# Charge and shape on the surface of SixA

How does a small protein hold on to a surface that is charged in one place and greasy in the next? That is the problem posed by the phosphohistidine phosphatase SixA. Its Arg7, Arg21 and Arg55 form a positive cluster around His8, while Leu108, Pro109, Tyr113, Pro124 and Met126 offer largely nonpolar surface nearby. Covering nonpolar surface is generally favorable, but covering a charge costs it its water, and something has to compensate.

Here is the target: MKVCIMRHGEAGFSASSDASRTLTDYGIEQAKQAGIWLKEQNFHFDLGLVSPYLRAQQTLTELSSQVSVAKVTTDKFLVPGGSASYIADTLTMLVTNGVNNVIVVSHLPLVGYLVNELCPHVSPPMFPTAAIACVELSLDASGKLEWFHQA

And here is our starting binder, a miniprotein of 65 residues: MQNNIDAFLAYLNNYSEYDFTKSDVKEMLRFLESYAKTHPDPDPAFYEALEKAKELLEKLEKKEF

Backbone model:
Amino acid sequence: MKVCIMRHGEAGFSASSDASRTLTDYGIEQAKQAGIWLKEQNFHFDLGLVSPYLRAQQTLTELSSQVSVAKVTTDKFLVPGGSASYIADTLTMLVTNGVNNVIVVSHLPLVGYLVNELCPHVSPPMFPTAAIACVELSLDASGKLEWFHQA
Amino acid sequence: MQNNIDAFLAYLNNYSEYDFTKSDVKEMLRFLESYAKTHPDPDPAFYEALEKAKELLEKLEKKEF
Repeated sequence: MKVCIMRHGEAGFSASSDASRTLTDYGIEQAKQAGIWLKEQNFHFDLGLVSPYLRAQQTLTELSSQVSVAKVTTDKFLVPGGSASYIADTLTMLVTNGVNNVIVVSHLPLVGYLVNELCPHVSPPMFPTAAIACVELSLDASGKLEWFHQA
Repeated sequence: MQNNIDAFLAYLNNYSEYDFTKSDVKEMLRFLESYAKTHPDPDPAFYEALEKAKELLEKLEKKEF
């Protein structure tokens, strides 16, 4: 199963709460360009897992305007304070259920620690906004970092 | 929650002003401020993360000037 782990696009700070921060115009363009690039790599996602935070939701919406995402599920464990081990367990169940391609949209530090959780010998990488790490997750729950894409 | 503070602190120890943008550090500071509102007596790791994030923002401001 291919797991694309993505940090949300650039977001503004003029919001009443952290959860309600929205993408900047640049953040919207980052998400669209990431989707265009993923389409050029011949991706078709069976499932999108996304943080409930507005900037992550908007990132997936803009990305999905350019690349196919068949189903979207909001997961509360993808918030900035969320759990990499919980998400890794979720992904392991999806592998065994025959899911082929998953896009995960979340935040620092979770996206870096999710790469480390799936690939224990890979140190948590730094994610620029809208950056994507692709992990090949095997049936035995072993992960291999295949590539890292920056916008 | 404490595990996520430790995660931020590890990033602040392993990466520098050449890896972070001002926007990244402002986002971290916003998270730490929100954390403090729900945790009135946070662990020492919180104060270390807050101090390092402020120092990193200061370095980023000097680098751009």

Every structure and binding effect we discuss comes from a model's predictions, and none is an experimental observation.

The binder presents two helices. On the first, Ala7, Phe8 and Tyr11 lie over the nonpolar patch, and Asn4 hydrogen-bonds to the backbone of the target's Gly81 and Gly82. On the second, Asp24 and Glu27 face the arginines. A script picks replacements in the binder, and we compare each candidate with the best design so far.

## A7I and D24E

Our first candidate combines A7I with D24E, and it ranks far worse than the start. The binder's Ala7 sits against the target's Pro109 and Tyr113, while its Asp24 forms a salt bridge with Arg7. Both side chains grow, so crowding is plausible, but the model cannot place this candidate reliably, and we cannot separate the two effects.

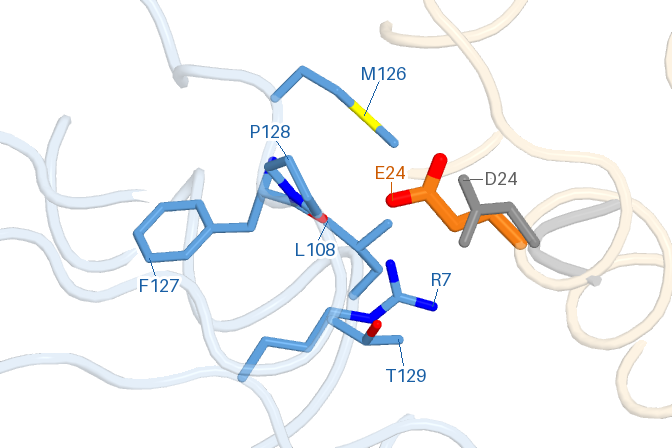
D24E laid onto the earlier pose near the target's Arg7 and Met126, with the old side chain gray, the new one orange and target residues blue. The close-ups each come from a single predicted structure, whose polar contacts are dashed; the description keeps to bonds found in a majority of the models.

## N3K

N3K is predicted to diminish binding. The binder's Asn3, in the loop before the first helix, has no lasting contact with the target. Lysine adds length and positive charge, and the pose becomes uncertain. The contacts offer no explanation.

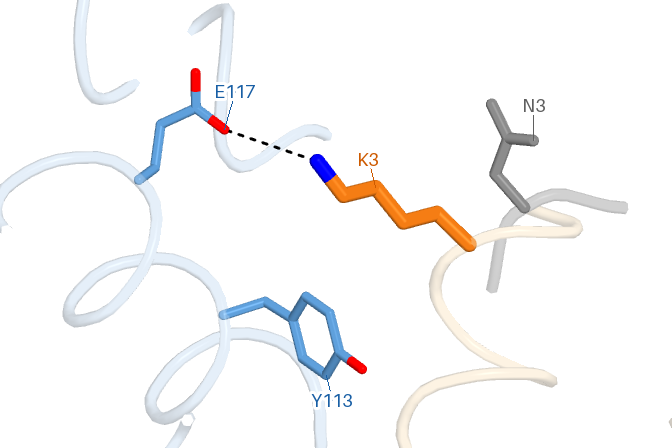
N3K beside the target's Tyr113 and Glu117.

## N4T and Y11V

With N4T and Y11V together, the candidate ranks far worse and has no dependable pose. Asn4 supplies those hydrogen bonds to the target's glycines, and Tyr11 spreads across Leu108, Pro109, Tyr113 and the stretch from Pro124 to Met126. Valine probably cannot cover that area, though the shorter threonine may also contribute.

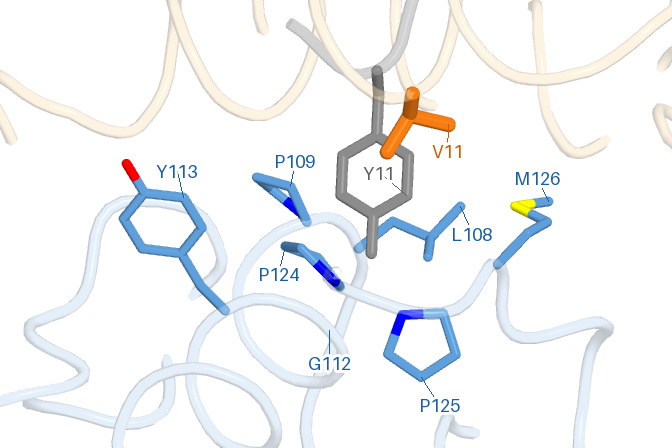
Y11V among the target's Leu108, Pro109, Tyr113 and Met126.

## A7L

On its own, A7L ranks worse. Alanine's methyl group rests on the target's Pro109 and Tyr113, and with leucine the model loses confidence in the arrangement. The likely lesson is that a nonpolar neighborhood can still be too tight for a large nonpolar side chain.

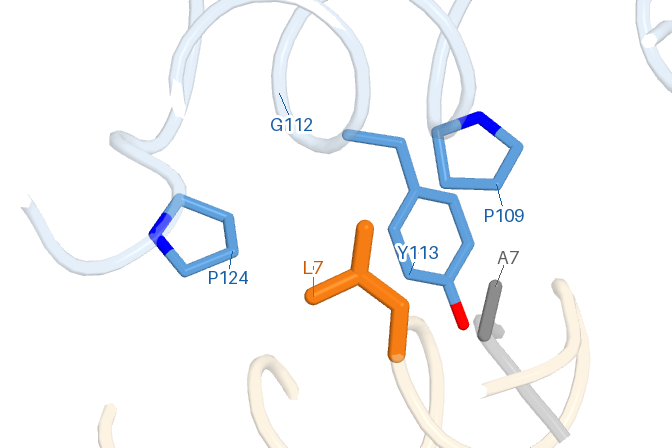
A7L next to the target's Pro109, Tyr113 and Pro124.

## F8L and D24K

Pairing F8L with D24K is predicted to diminish binding greatly. The binder's Phe8 lies against the target's Leu108 and Pro109, and its Asp24 pairs with Arg7. Lysine would turn that attraction into repulsion, which makes it the natural suspect, but we have two replacements and no trustworthy pose.

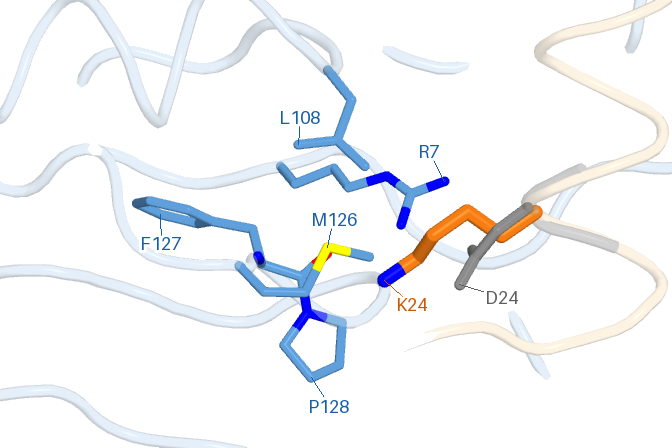
D24K laid onto the earlier pose near the target's Arg7, Leu108 and Met126.

## F20Y and K26R

Two conservative replacements, F20Y and K26R, give a candidate that ranks worse. In the loop between the binder's helices, Tyr20 meets the target's Met126 just as phenylalanine does. On the second helix, Arg26 takes over lysine's contact with the target's Phe13. The partners are unchanged, so they do not explain the decline.

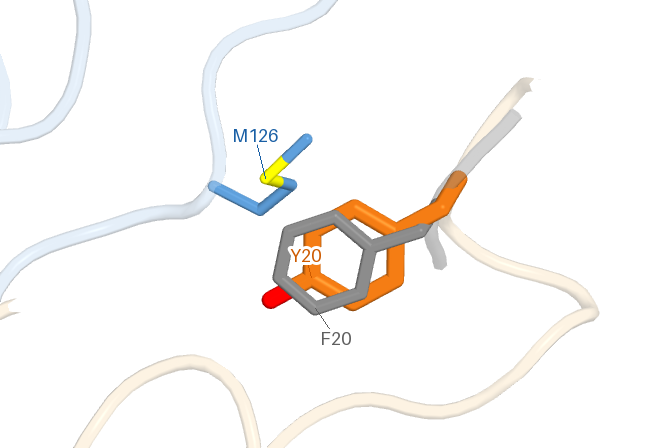
F20Y beside the target's Met126.

## Y11F

Removing a hydroxyl with Y11F is predicted to diminish binding. Phenylalanine keeps the target's Leu108, Pro109, Tyr113 and Met126 as neighbors, but loses contact with Pro124 and Pro125, including the hydrogen bond to the Pro125 backbone. A new backbone hydrogen bond with Tyr113 apparently does not compensate. Reaching that proline loop seems to matter.

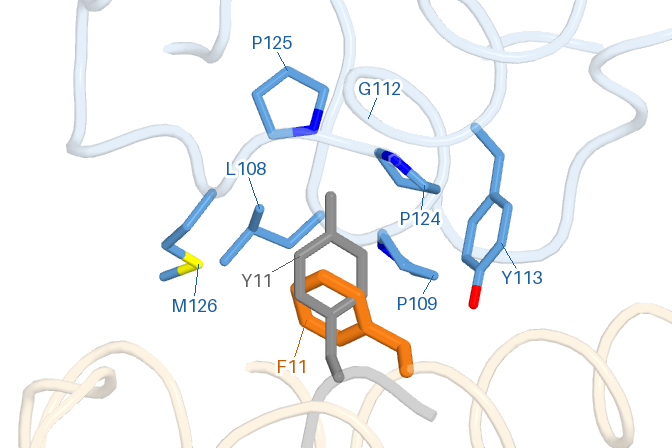
Y11F with the target's Pro109, Tyr113, Pro124 and Pro125.

## Y11W

At the same position, Y11W ranks better. Tryptophan gives up contact with the target's Tyr113 but covers Leu108, Pro109 and Pro124 through Met126, and hydrogen-bonds to the Pro124 backbone. The binder's Asn4 also trades the glycines for Tyr113.

Compare the side chains we have seen here. Tyrosine and tryptophan both offer a ring and a hydrogen-bond donor, which phenylalanine and valine cannot combine, and tryptophan's broader ring plausibly fits best. We carry Y11W forward.

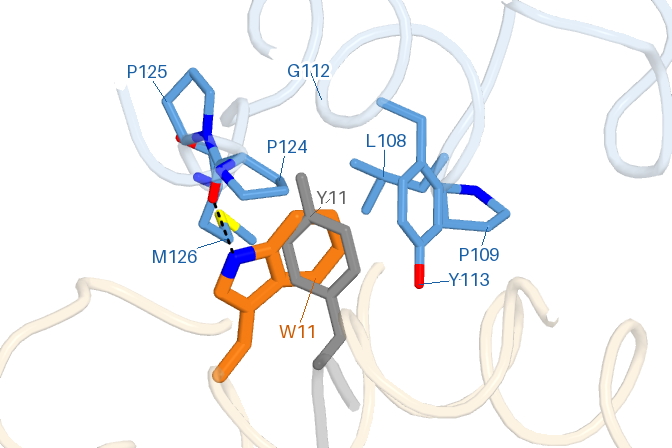
Y11W with the target's Leu108, Pro109, Pro124, Pro125 and Met126.

## E27I

The E27I candidate ranks far worse than our tryptophan design, and its placement is uncertain. The binder's Glu27 forms salt bridges with the target's Arg7, Arg21 and Arg55 and a hydrogen bond to His8. Isoleucine can do neither, and would presumably screen those charges from water without giving them a partner.

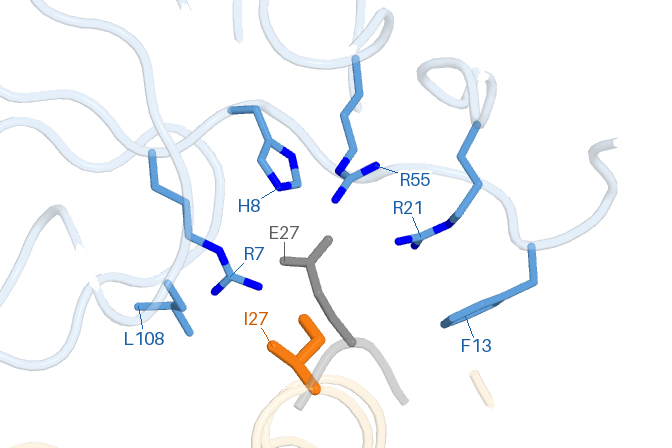
E27I facing the target's Arg7, His8, Arg21 and Arg55.

## F8R and D24L

For F8R with D24L, the prediction is greatly diminished binding, with no reliable pose. One replacement brings a charge to the target's nonpolar Leu108 and Pro109, and the other removes the acid that pairs with Arg7. Either mismatch could be enough.

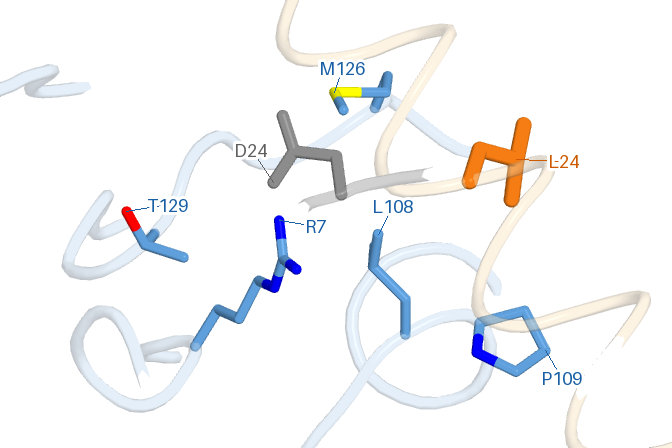
D24L laid onto the earlier pose near the target's Arg7, Leu108 and Met126.

## D19E and E27K

Next come D19E and E27K, which rank far worse and leave the pose unresolved. The binder's Asp19 is a loop residue without a persistent partner, whereas Glu27 engages the arginine cluster. Reversing the charge there is the likelier cause, although this candidate does not isolate it.

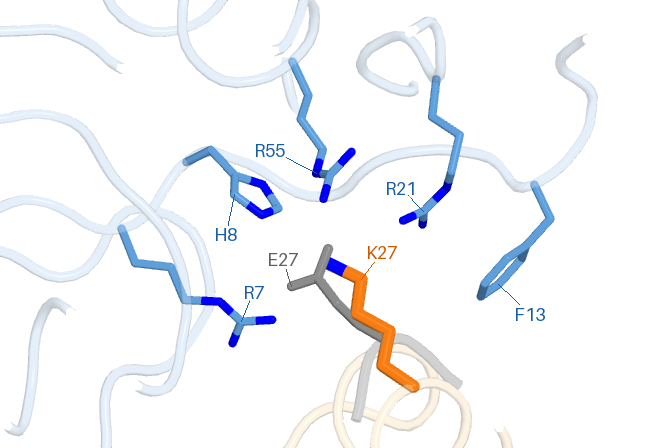
E27K facing the target's Arg7, Arg21 and Arg55.

## Q2R and F20L

Together, Q2R and F20L are predicted to diminish binding sharply. Both are in binder loops, where Gln2 touches the target's Tyr113 and Phe20 touches Met126. Sulfur often sits favorably against an aromatic ring, so leucine may sacrifice something, but without a credible pose we cannot apportion the loss.

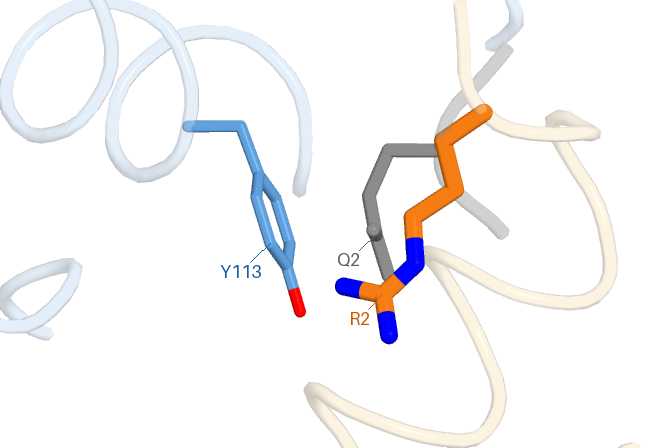
Q2R beside the target's Tyr113.

## S23Q

S23Q alone ranks far worse. The binder's Ser23, on the second helix, only grazes the target's Glu10, Ala11 and Phe13, and with glutamine the model finds no convincing placement. Those light contacts explain little, though a longer side chain might disturb the seating of the acids nearby.

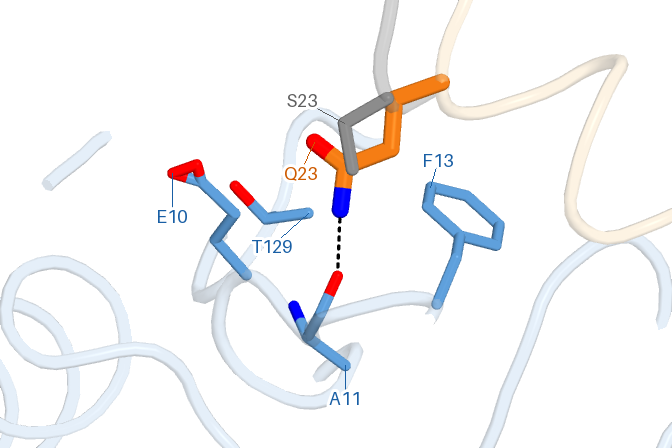
S23Q near the target's Glu10, Ala11 and Phe13.

## K26R and E27K

Combining K26R with E27K again ranks far worse, with an uncertain pose. Lys26 leans on the target's Phe13, and arginine preserves its charge. Lysine at position 27, however, would confront the target's arginines. Repulsion fits both candidates carrying E27K, though each includes another replacement.

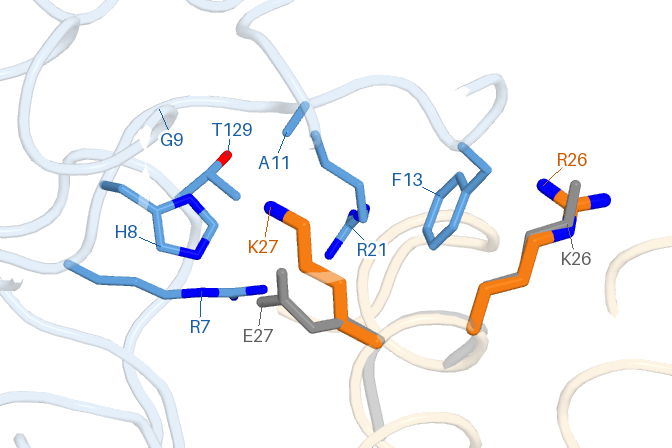
K26R and E27K laid onto the earlier pose near the target's Arg7, Phe13 and Arg21.

## F8L and E27D

F8L with E27D is predicted to boost binding, and we keep both. The shorter Asp27 retains salt bridges with the target's Arg7 and Arg21 but lets go of Arg55 and His8. Leu8 merely brushes Pro109. Meanwhile the binder's Ala7 reaches Pro124, and Trp11 reaches Gly112.

Both replaced residues lose contacts, so why the gain? Perhaps smaller side chains let the helices settle differently. Neither replacement can take sole credit, but F8L is evidently tolerable here, which strengthens our earlier suspicion of D24K.

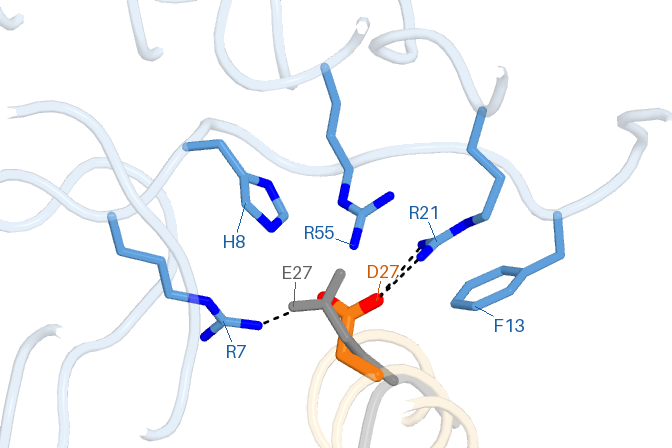
E27D facing the target's Arg7, His8, Arg21 and Arg55.

## A7T

A7T ranks better still and is carried forward. Threonine maintains alanine's contacts with the target's Tyr113 and Pro124 and adds Pro109, while the binder's Asn4 regains its hydrogen bond to Gly82. A modest increase in size may fill a space that leucine and isoleucine overfill, though those were tried in the starting design, and isoleucine only alongside D24E.

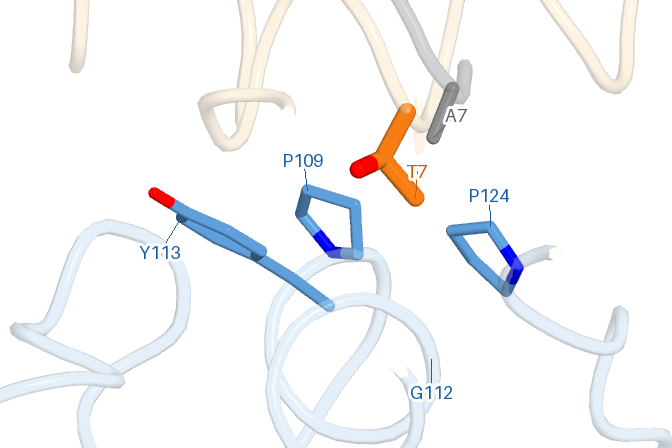
A7T with the target's Pro109, Tyr113 and Pro124.

## N4L and A10Y

Adding N4L and A10Y is predicted to boost binding, and both stay. Leu4 forfeits the hydrogen bond to the target's Gly82, keeps Gly81, Pro109 and Tyr113, and reaches Leu110. Tyr10 lies against Ser123 and Pro124, where alanine had no regular partner. The binder's Met1 also engages Tyr113 and Asn116, although Thr7 slips off Pro109. Wider nonpolar coverage by the first helix is a reasonable explanation, with the credit undivided.

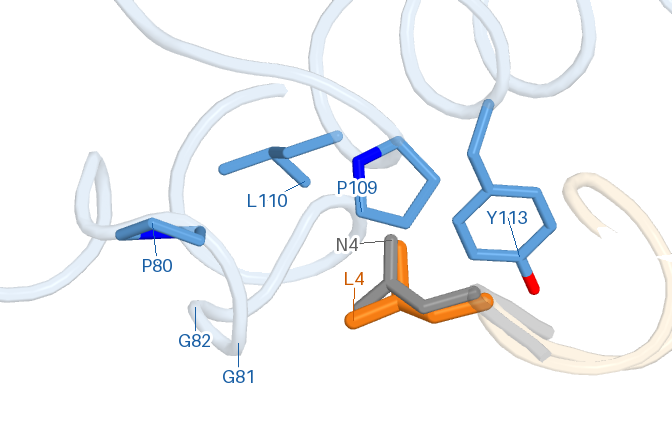
N4L among the target's Gly81, Pro109, Leu110 and Tyr113.

## I5V and R30I

With I5V and R30I, the ranking is essentially unchanged, so we adopt neither. Position 5 has no consistent target contact either way. Arg30 touches the target's Phe13 and forms a salt bridge with Asp18, but sits near the like-charged Arg21. Isoleucine still touches Phe13 and Asp18 while removing both the attraction and the repulsion, which may roughly cancel.

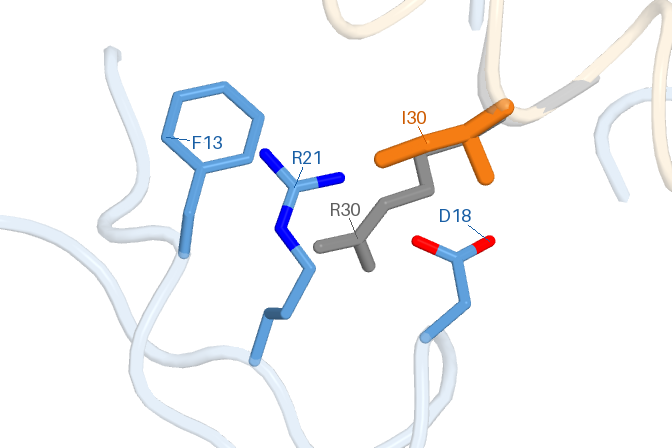
R30I near the target's Phe13, Asp18 and Arg21.

## N3K and S23Q

Revisited together in this background, N3K and S23Q rank worse. Lys3 now rests against the target's Tyr113, and Gln23 presses closer to Glu10, Ala11 and Phe13, hydrogen-bonding to the Ala11 backbone. Yet the binder's Met1 loses its hold on Tyr113 and Asn116. New contacts may come at the expense of existing ones, and each replacement also ranked lower alone.

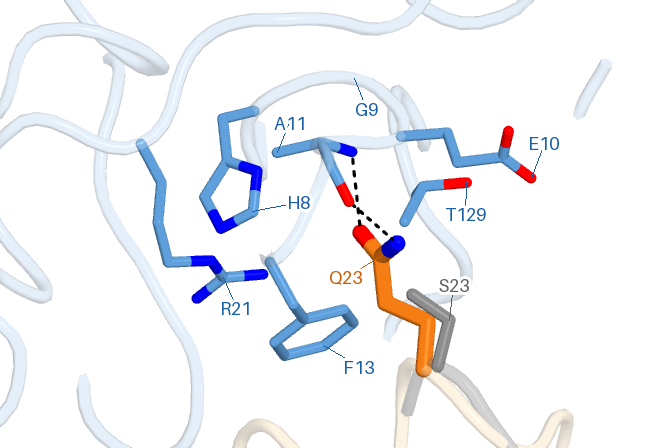
S23Q beside the target's Glu10, Ala11 and Phe13.

## N4L, A7T, F8L, A10Y, Y11W and E27D together

The best design overall is the one completed by N4L and A10Y. It ranks far better than the start, and the model is confident in its interface.

Here is its sequence: MQNLIDTLLYWLNNYSEYDFTKSDVKDMLRFLESYAKTHPDPDPAFYEALEKAKELLEKLEKKEF

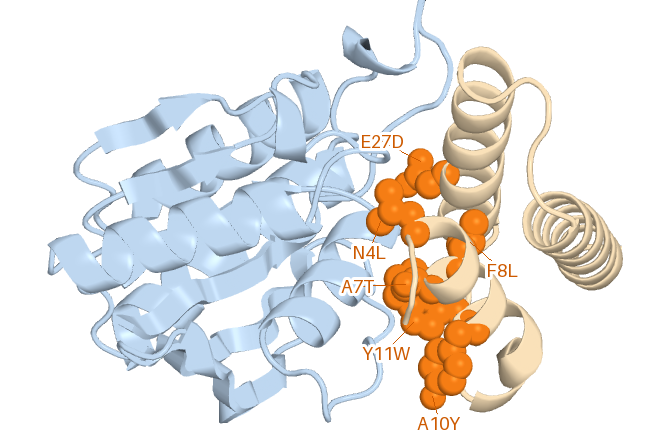
The whole final complex, with the target pale blue, the binder pale orange and the side chains that differ from the start as orange spheres.

So what does SixA want? Over its nonpolar patch, the predictions favor a broad aromatic side chain with a hydrogen-bond donor at binder position 11, with tryptophan the best tried, and a compact one such as threonine at position 7. Leu4 and Tyr10, favored as a pair, extend that coverage, and position 8 can do without a ring. Phe20 against the target's Met126 and Phe31 against Pro80, Gly81 and Pro109 complete the nonpolar face.

At the arginines, the predictions favor acids. Position 27 accepts glutamate or aspartate, and every candidate that replaces Asp24 ranks far worse, though always with a second replacement. They disfavor nonpolar or positive side chains at either acid, bulk at position 7, glutamine at 23 and lysine at 3. The favored binder meets positive charge with carboxylates and covers the neighboring patch with side chains sized to fit.